# Substitutions in a minibinder against FliS

The target is the flagellar secretion chaperone FliS.

Target sequence: MQIRRGAQAYARVGLETAVMSASPHQLIVLLFDGLDKAILQARWAIEQGDIAMKGAMLSKAIAIIDEGLRAALDVEKGVIGEDLERLYAYMSHSLVKVNASNDLDLLGHVEQLAGDIGGAWRAIAPGA

Starting minibinder, 74 residues: MEKKRKRYYMAFIGAAFILLKALGSDAPPEMLEMAEKIHEAYKSGDEEAIDEYSEEELEEFFQQMMAELEKQAQ

Predicted complex (target, then binder):
Amino acid sequence: MQIRRGAQAYARVGLETAVMSASPHQLIVLLFDGLDKAILQARWAIEQGDIAMKGAMLSKAIAIIDEGLRAALDVEKGVIGEDLERLYAYMSHSLVKVNASNDLDLLGHVEQLAGDIGGAWRAIAPGA
Amino acid sequence: MEKKRKRYYMAFIGAAFILLKALGSDAPPEMLEMAEKIHEAYKSGDEEAIDEYSEEELEEFFQQMMAELEKQAQ
């Protein structure tokens, strides 16, 4: 009854829906969204020769991985967590190399991994 | 275990802080300041900082941060 009556409250106040959607899982999805954007911006900066923007965007991507995604993974520890930690480490180290080399093929590999892992997280979340 | 759940929320508050900063968010300065304090305490393993907050306070703060992140995603 309370949940079904909540349907009208849903229509009136989106704020209650936003509070119910707040979760560690949703944060991970949003972190991947931010990572994808930073990688896209870094690619554009490399293509334009914009060294300052490249450094800024790659630094954002690295922080999202190393301080966001890896911190969230650190509390979940399990078998899949070890494999995922290795993938995050590969991505972070690769972005450091991209900053030094402008290697767009390597950046593309990181972009593909981010898409694959982020997609897996989105597939787990109830929302469709 | 309440202490484990506190660390859980502190880790996620730190991750949310990193994302708000990465987005160039205009989130309330007091939210960013508190989130930064919690993020640094988590990274350093500061046990006294863990005891400073209840699990309910950390969960409520995390939900406030998520609401801010959702506004930025609009």
């Amino acid at each position: 009854m309370q949940i079904r009556r909540g349907a009208q409250a849903y229509a009136r106040v989106g704020l209650e829906t936003a509070v119910m959607s707040a979760s560690p899982h949703q944060l991970i999805v949003l972190l991947f969204d931010g990572l994808d954007k930073a990688i896209l911006q870094a690619r554009w900066a490399i293509e334009q020769g914009d060294i300052a923007m490249k450094g800024a965007m790659l630094s954002k991507a690295i922080a999202i991985i190393d301080e966001g995604l890896r911190a969230a993974l650190d509390v979940e520890k399990g078998v899949i967590g070890e494999d995922l930690e290795r993938l995050y480490a590969y991505m972070s180290h690769s972005l450091v190399k991209v900053n030094a080399s402008n290697d767009l093929d390597l950046l593309g590999h990181v972009e593909q991994l981010a898409g694959d892992i982020g997609g897996a997280w989105r597939a787990i979340a109830p929302g469709a | 275990m309440e202490k484990k759940r506190k660390r859980y929320y502190m880790a996620f508050i730190g991750a949310a802080f990193i994302l708000l900063k990465a987005l160039g968010s205009d989130a309330p300065p007091e939210m960013l300041e508190m989130a930064e304090k919690i993020h640094e305490a988590y990274k350093s393993g500061d046990e006294e900082a863990i005891d400073e907050y209840s699990e309910e306070e950390l969960e409520e703060f995390f939900q406030q941060m998520m609401a801010e992140l959702e506004k930025q995603a609009q």

Every structure and binding effect described here is a computational prediction, not a measurement.

## Helix 4 and the helix 2 contacts with target Glu67

The first variant is Phe61→Leu, in helix 4 of the binder, where the phenylalanine has no steady contact with FliS. Compared with the starting design, our initial baseline, it is a poorer predicted binder. The variant cannot be placed on the target with confidence, so contacts offer no explanation. Perhaps the ring supports the binder's own fold in a way the smaller leucine cannot.

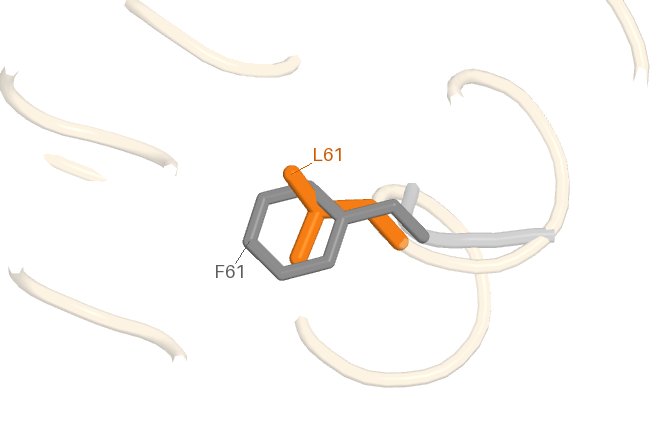
Phe61→Leu laid onto the baseline pose, with the old side chain in gray and the new one in orange; target residues, blue when drawn, are too distant to appear. Each close-up shows one of several predicted models, with close polar atoms joined by dashes; the description keeps to bonds found in a majority of the models.

Gln64→Ala trims another helix 4 residue that has no regular partner on the target. Computed binding goes down, again without a trustworthy pose. Alanine generally suits helices, so helix preference is an unlikely cause, and the loss remains unexplained.

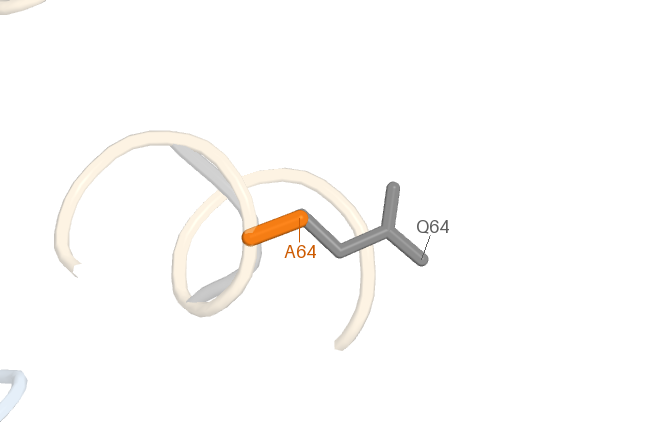
Gln64→Ala laid onto the baseline pose, with no target residue near enough to draw.

In binder helix 2, His39→Asn replaces a side chain that hydrogen bonds to target Glu67. The modelled interaction gets weaker, and the binder's placement becomes uncertain. Asparagine can also donate a hydrogen bond, but it is shorter and may not reach the carboxylate.

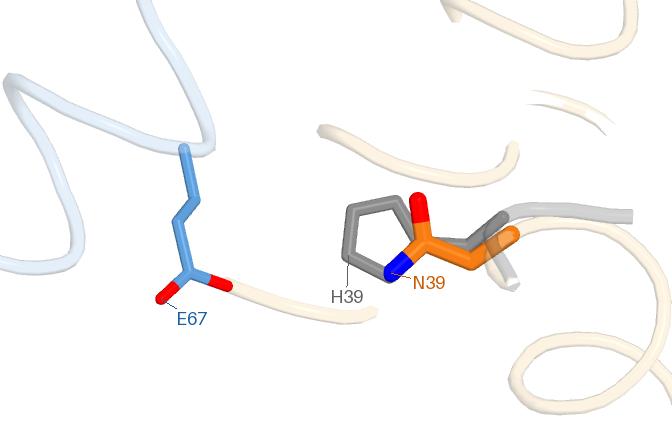
His39→Asn beside target Glu67.

One turn along, Lys43→Asn removes the binder's salt bridge to that same glutamate. This is computed to be strongly unfavorable. There is no reliable pose to inspect, but the substitution gives up both length and positive charge, which suggests that a long cationic partner for target Glu67 matters to the starting design.

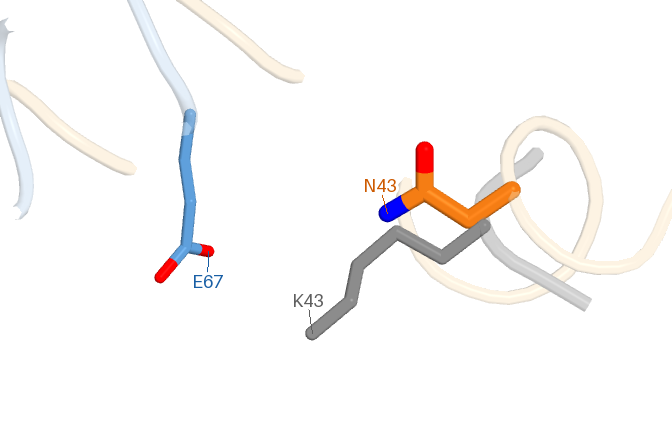
Lys43→Asn beside target Glu67.

Back in helix 4, Gln63→Met puts a hydrophobic side chain in place of a polar one that makes no lasting target contact. Computed binding stays about the same. Methionine finds no steady partner either, and the starting design remains the baseline.

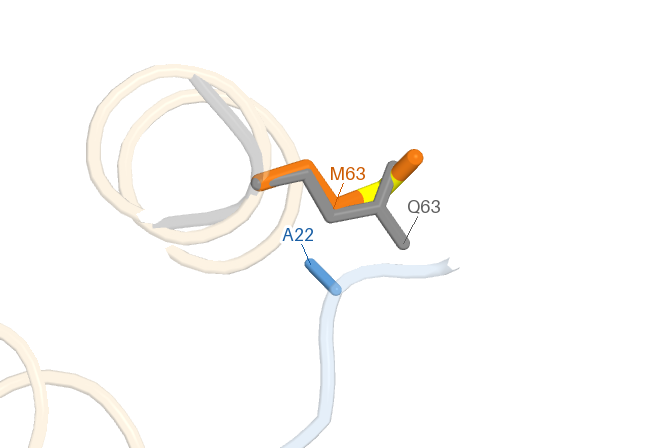
Gln63→Met near target Ala22, with the old binder laid onto the new pose.

## Helix 1 and the surface around target Pro24

Tyr8→Asn takes from binder helix 1 an aromatic ring that rests against target Pro24 and Val75. The modelled interaction gets stronger, and this variant becomes the baseline. Asn8 keeps only the Val75 contact, but new packing appears elsewhere: binder Ile18 meets target Ile64, and binder His39 lies against target Glu67. One reading is that removing the bulky ring lets the binder settle more closely along the rest of the site.

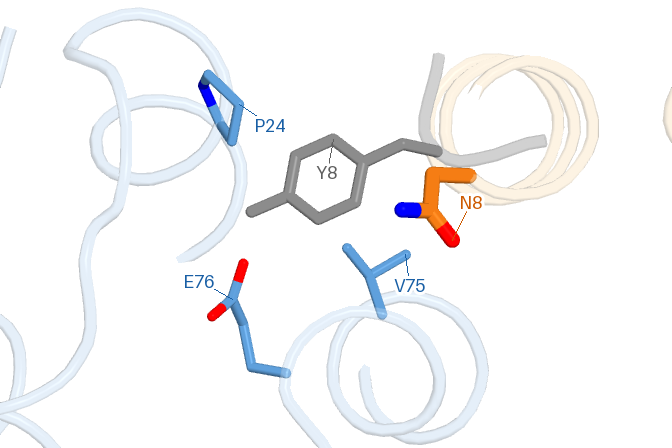
Tyr8→Asn with target Pro24, Val75 and Glu76.

The next variant combines Phe12→Tyr and Ile18→Thr, both in helix 1. Phe12 sits among target Pro24, Leu27, Ala72 and Val75, while Ile18 touches target Ala63, Ile64 and Glu67. The result is a better predicted binder, and both substitutions are carried forward.

Tyr12 preserves the ring's hydrophobic contacts and adds a hydrogen bond to target Glu76. Thr18 stays against target Ala63 and Glu67 but lets go of Ile64. The added hydrogen bond is a plausible benefit, as is a more polar neighbor for Glu67, but neither substitution is tested alone, so the credit belongs to the pair.

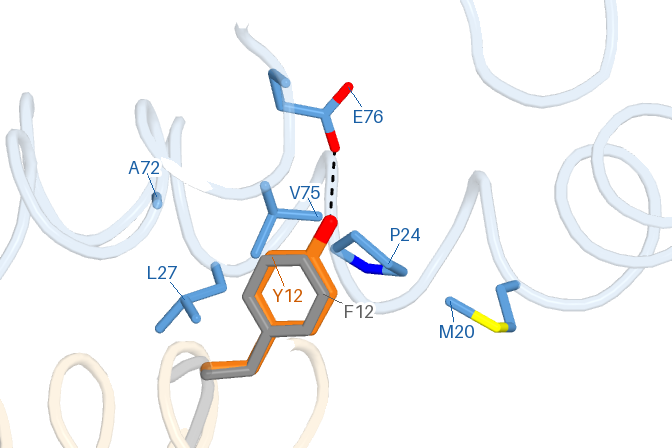
Phe12→Tyr among target Met20, Pro24, Leu27, Ala72, Val75 and Glu76, with the old binder laid onto the new pose.

Tyr9→Phe and Ala22→Leu also come together in helix 1. Tyr9 has no stable target contact, whereas binder Ala22 hydrogen bonds through its backbone to target Lys60 and touches target Ile64. Computed binding goes down, so the pair is dropped.

Phe9 still has no partner. Leu22 lies against target Lys60 and Ile64, but the backbone hydrogen bond disappears, along with a contact between binder Ala11 and target Ala71. The larger leucine may prop the helix away from the surface, although an effect of losing the Tyr9 hydroxyl cannot be excluded.

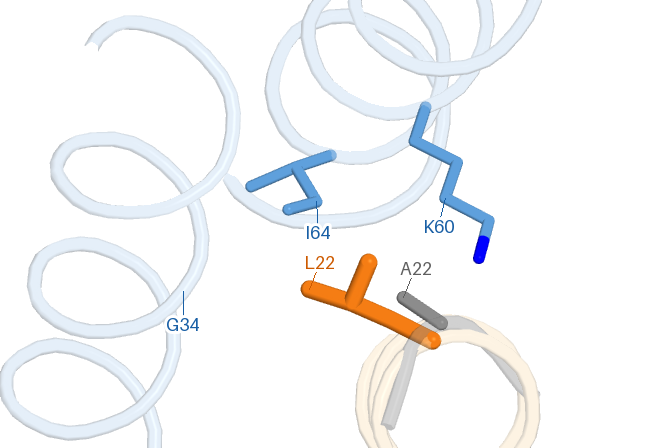
Ala22→Leu with target Gly34, Lys60 and Ile64, the old binder laid onto the new pose.

Phe62→Tyr adds a hydroxyl to the helix 4 ring that covers target Ser23, Pro24 and Leu27. The modelled interaction gets much weaker. Tyr62 only grazes Pro24 and Leu27, and the disturbance reaches helix 1: binder Tyr12 loses its packing with target Ala72 and its hydrogen bond to Glu76, while binder Ala11 leaves target Ala71. This largely nonpolar spot probably offers neither room nor a partner for a hydroxyl, unlike the surroundings of binder position 12.

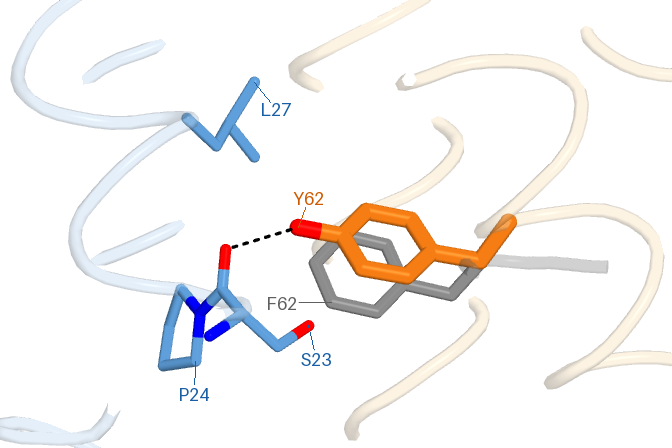
Phe62→Tyr with target Ser23, Pro24 and Leu27.

## Around target Glu67 and Val75, and binder position 64

His39→Lys changes the helix 2 residue that, in the current baseline, both hydrogen bonds to target Glu67 and leans on it. The substitution is computed to be favorable and joins the baseline. Lys39 retains the packing and forms a salt bridge with Glu67, though binder Ala11 loses touch with target Ala71. Reach and a full positive charge likely explain the gain, which also fits the poorer result with short, neutral asparagine.

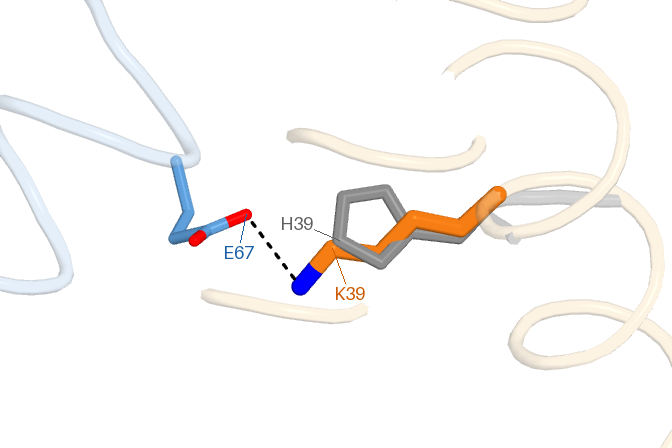
His39→Lys beside target Glu67, with the old binder laid onto the new pose.

Asn8→Lys introduces a long, charged side chain where the binder's asparagine touches target Val75. This variant is a poorer predicted binder. Lys8 holds no steady contact, not even with the acidic target Asp74 nearby, so it seems to give up the Val75 packing for nothing in return.

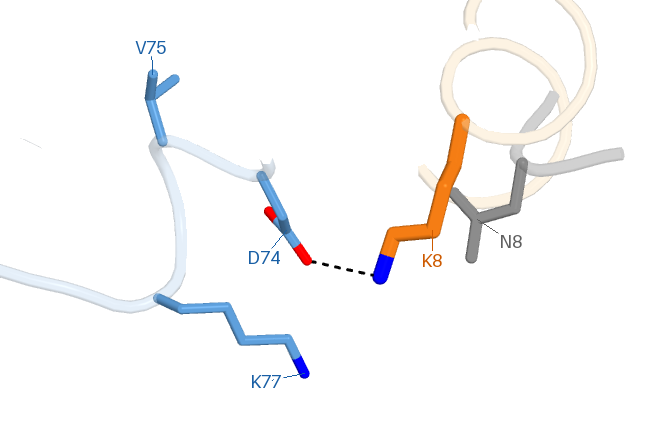
Asn8→Lys with target Asp74, Val75 and Lys77.

Gln64→Glu places a negative charge in helix 4, at a position that does not engage FliS. The modelled interaction is essentially unchanged, and the baseline stays. Glu64 makes no steady contact either, which may be why its charge matters little.

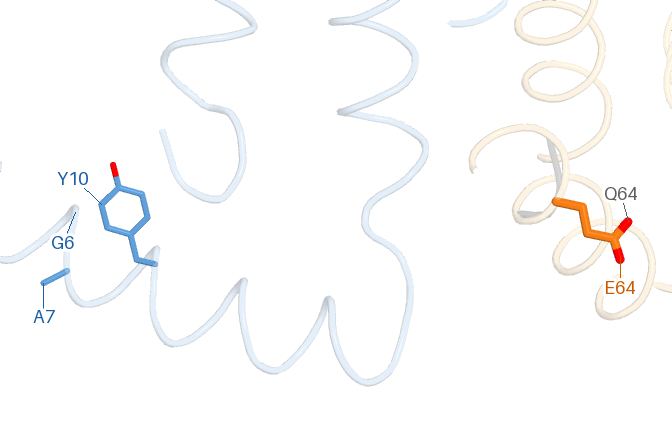
Gln64→Glu with target Gly6, Ala7 and Tyr10.

Asn8→Ile swaps the binder's polar contact with target Val75 for a hydrophobic side chain. Computed binding falls sharply. Although isoleucine looks like a natural match for valine, Ile8 keeps no consistent contact with the target. Its branching near the backbone may fit poorly here. With tyrosine and lysine also behind asparagine, the position appears to prefer something compact and polar.

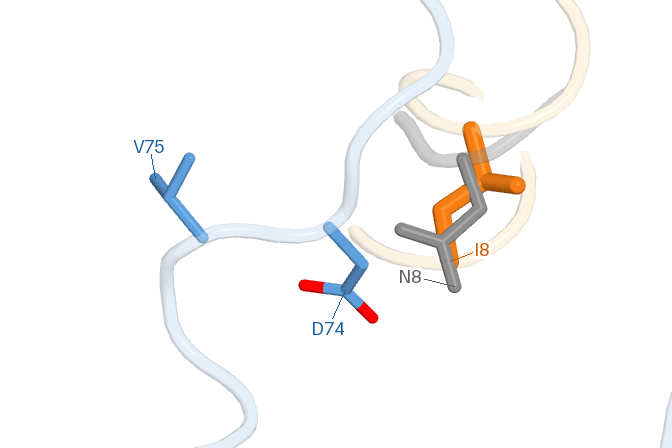
Asn8→Ile with target Asp74 and Val75.

Gln64→Arg puts a positive charge at the helix 4 position where glutamine has no target partner. The variant is neither a better nor a poorer predicted binder, and it is not kept. Arg64 forms no lasting contact, but neighboring binder Gln63 now touches target Ala22 and hydrogen bonds to its backbone. Extra contacts in a model need not mean stronger predicted binding.

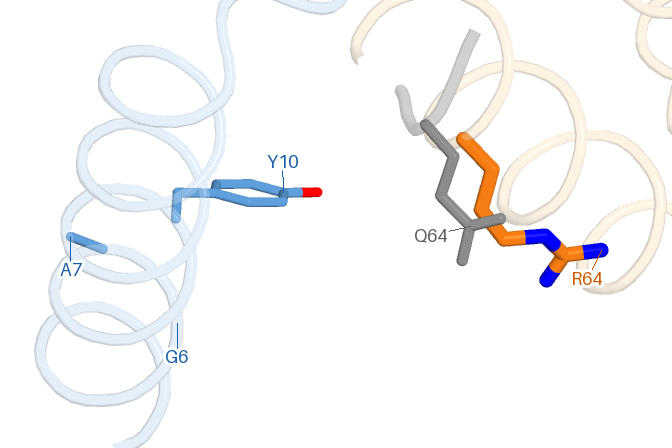
Gln64→Arg with target Gly6, Ala7 and Tyr10.

## The binder's N-terminus and the contacts with target Leu27

Met1→Ser alters the binder's first residue, which lies in a loop and has no persistent contact with FliS. Computed binding goes up, making this the new baseline. Ser1 does not engage the target either, so the contacts do not explain the improvement.

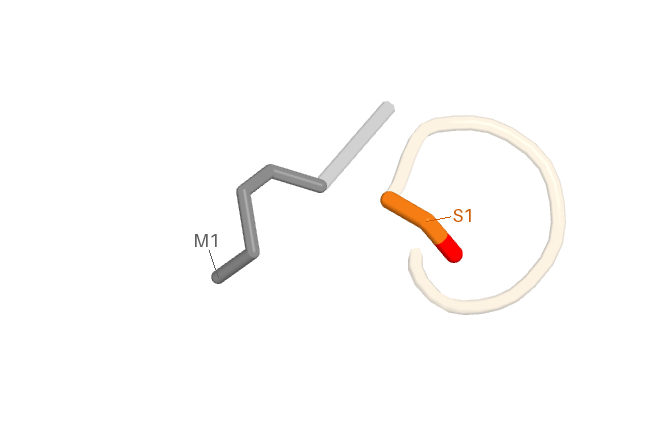
Met1→Ser, with no target residue close enough to show.

Tyr12→Pro is paired with Met66→Ile. In helix 1, Tyr12 contacts target Pro24, Leu27, Ala72 and Val75 and hydrogen bonds to Glu76; in helix 4, Met66 lies across target Gln26 and Leu27. The combination is computed to be highly unfavorable and is discarded.

Pro12 reaches only target Val75, and Ile66 only target Leu27. Binder Asn8 also loses Val75, and new contacts from binder Leu19 to target Ile64 and from binder Leu69 to target Leu30 do not compensate. Proline is the natural suspect, since it removes the aromatic ring and interrupts helical hydrogen bonding, but the share due to Ile66 cannot be separated.

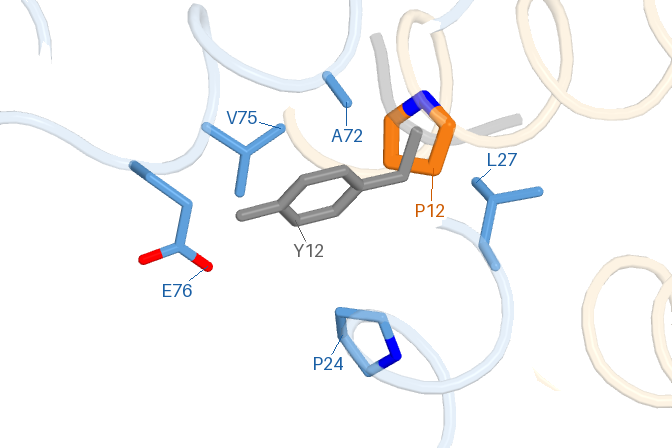
Tyr12→Pro with target Pro24, Leu27, Ala72, Val75 and Glu76.

## The interface as a whole

The best design carries Met1→Ser, Tyr8→Asn, Phe12→Tyr, Ile18→Thr and His39→Lys. It is a far better predicted binder than the starting design, and its interface is modelled with confidence.

Final sequence: SEKKRKRNYMAYIGAAFTLLKALGSDAPPEMLEMAEKIKEAYKSGDEEAIDEYSEEELEEFFQQMMAELEKQAQ

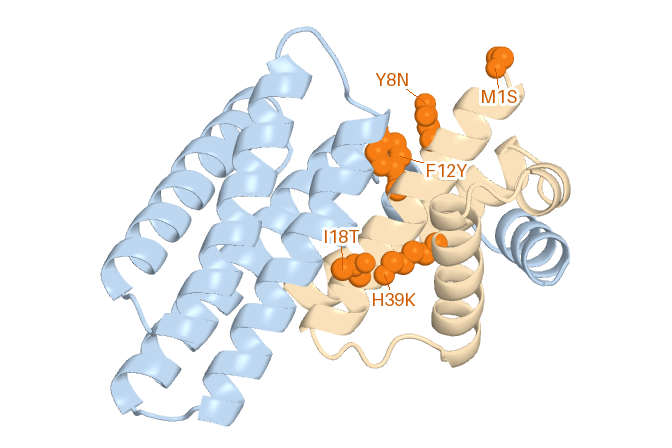
The final complex, with FliS in pale blue, the binder in pale orange and the side chains that differ from the start as orange spheres.

The predictions favor a binder that covers the hydrophobic surface around target Pro24 and Leu27 with aromatic rings. Binder position 12 accommodates tyrosine, which can hydrogen bond to target Glu76, while position 62 does much better with phenylalanine than with tyrosine. Binder Met66 extends this packing to target Gln26.

Along binder helix 1, the favored design has a compact asparagine at position 8 against target Val75, Ala15 against target Gly68, Thr18 against target Ala63 and Glu67, and Leu19 against target Leu30 and Leu31. Binder positions 15 and 19 are never varied, so their preferences are untested. The small binder Ala22 touches target Ile64 and makes a backbone hydrogen bond to target Lys60.

Opposite target Glu67, the predictions favor a long, positive side chain, supplied by binder Lys39. Binder Lys43 is worth keeping too: its salt bridge is not among the final steady contacts, but replacing it in the starting design carries a large predicted cost.

The models argue against asparagine at binder positions 39 and 43, against tyrosine, lysine or isoleucine at 8, and against a hydroxyl on the ring at 62. Proline at 12 and extra bulk at 22 are also suspect, though each is seen only alongside another substitution. Even positions without target contacts call for care: 61 does better with phenylalanine than leucine, and 64 tolerates glutamate or arginine, while alanine there lowers computed binding.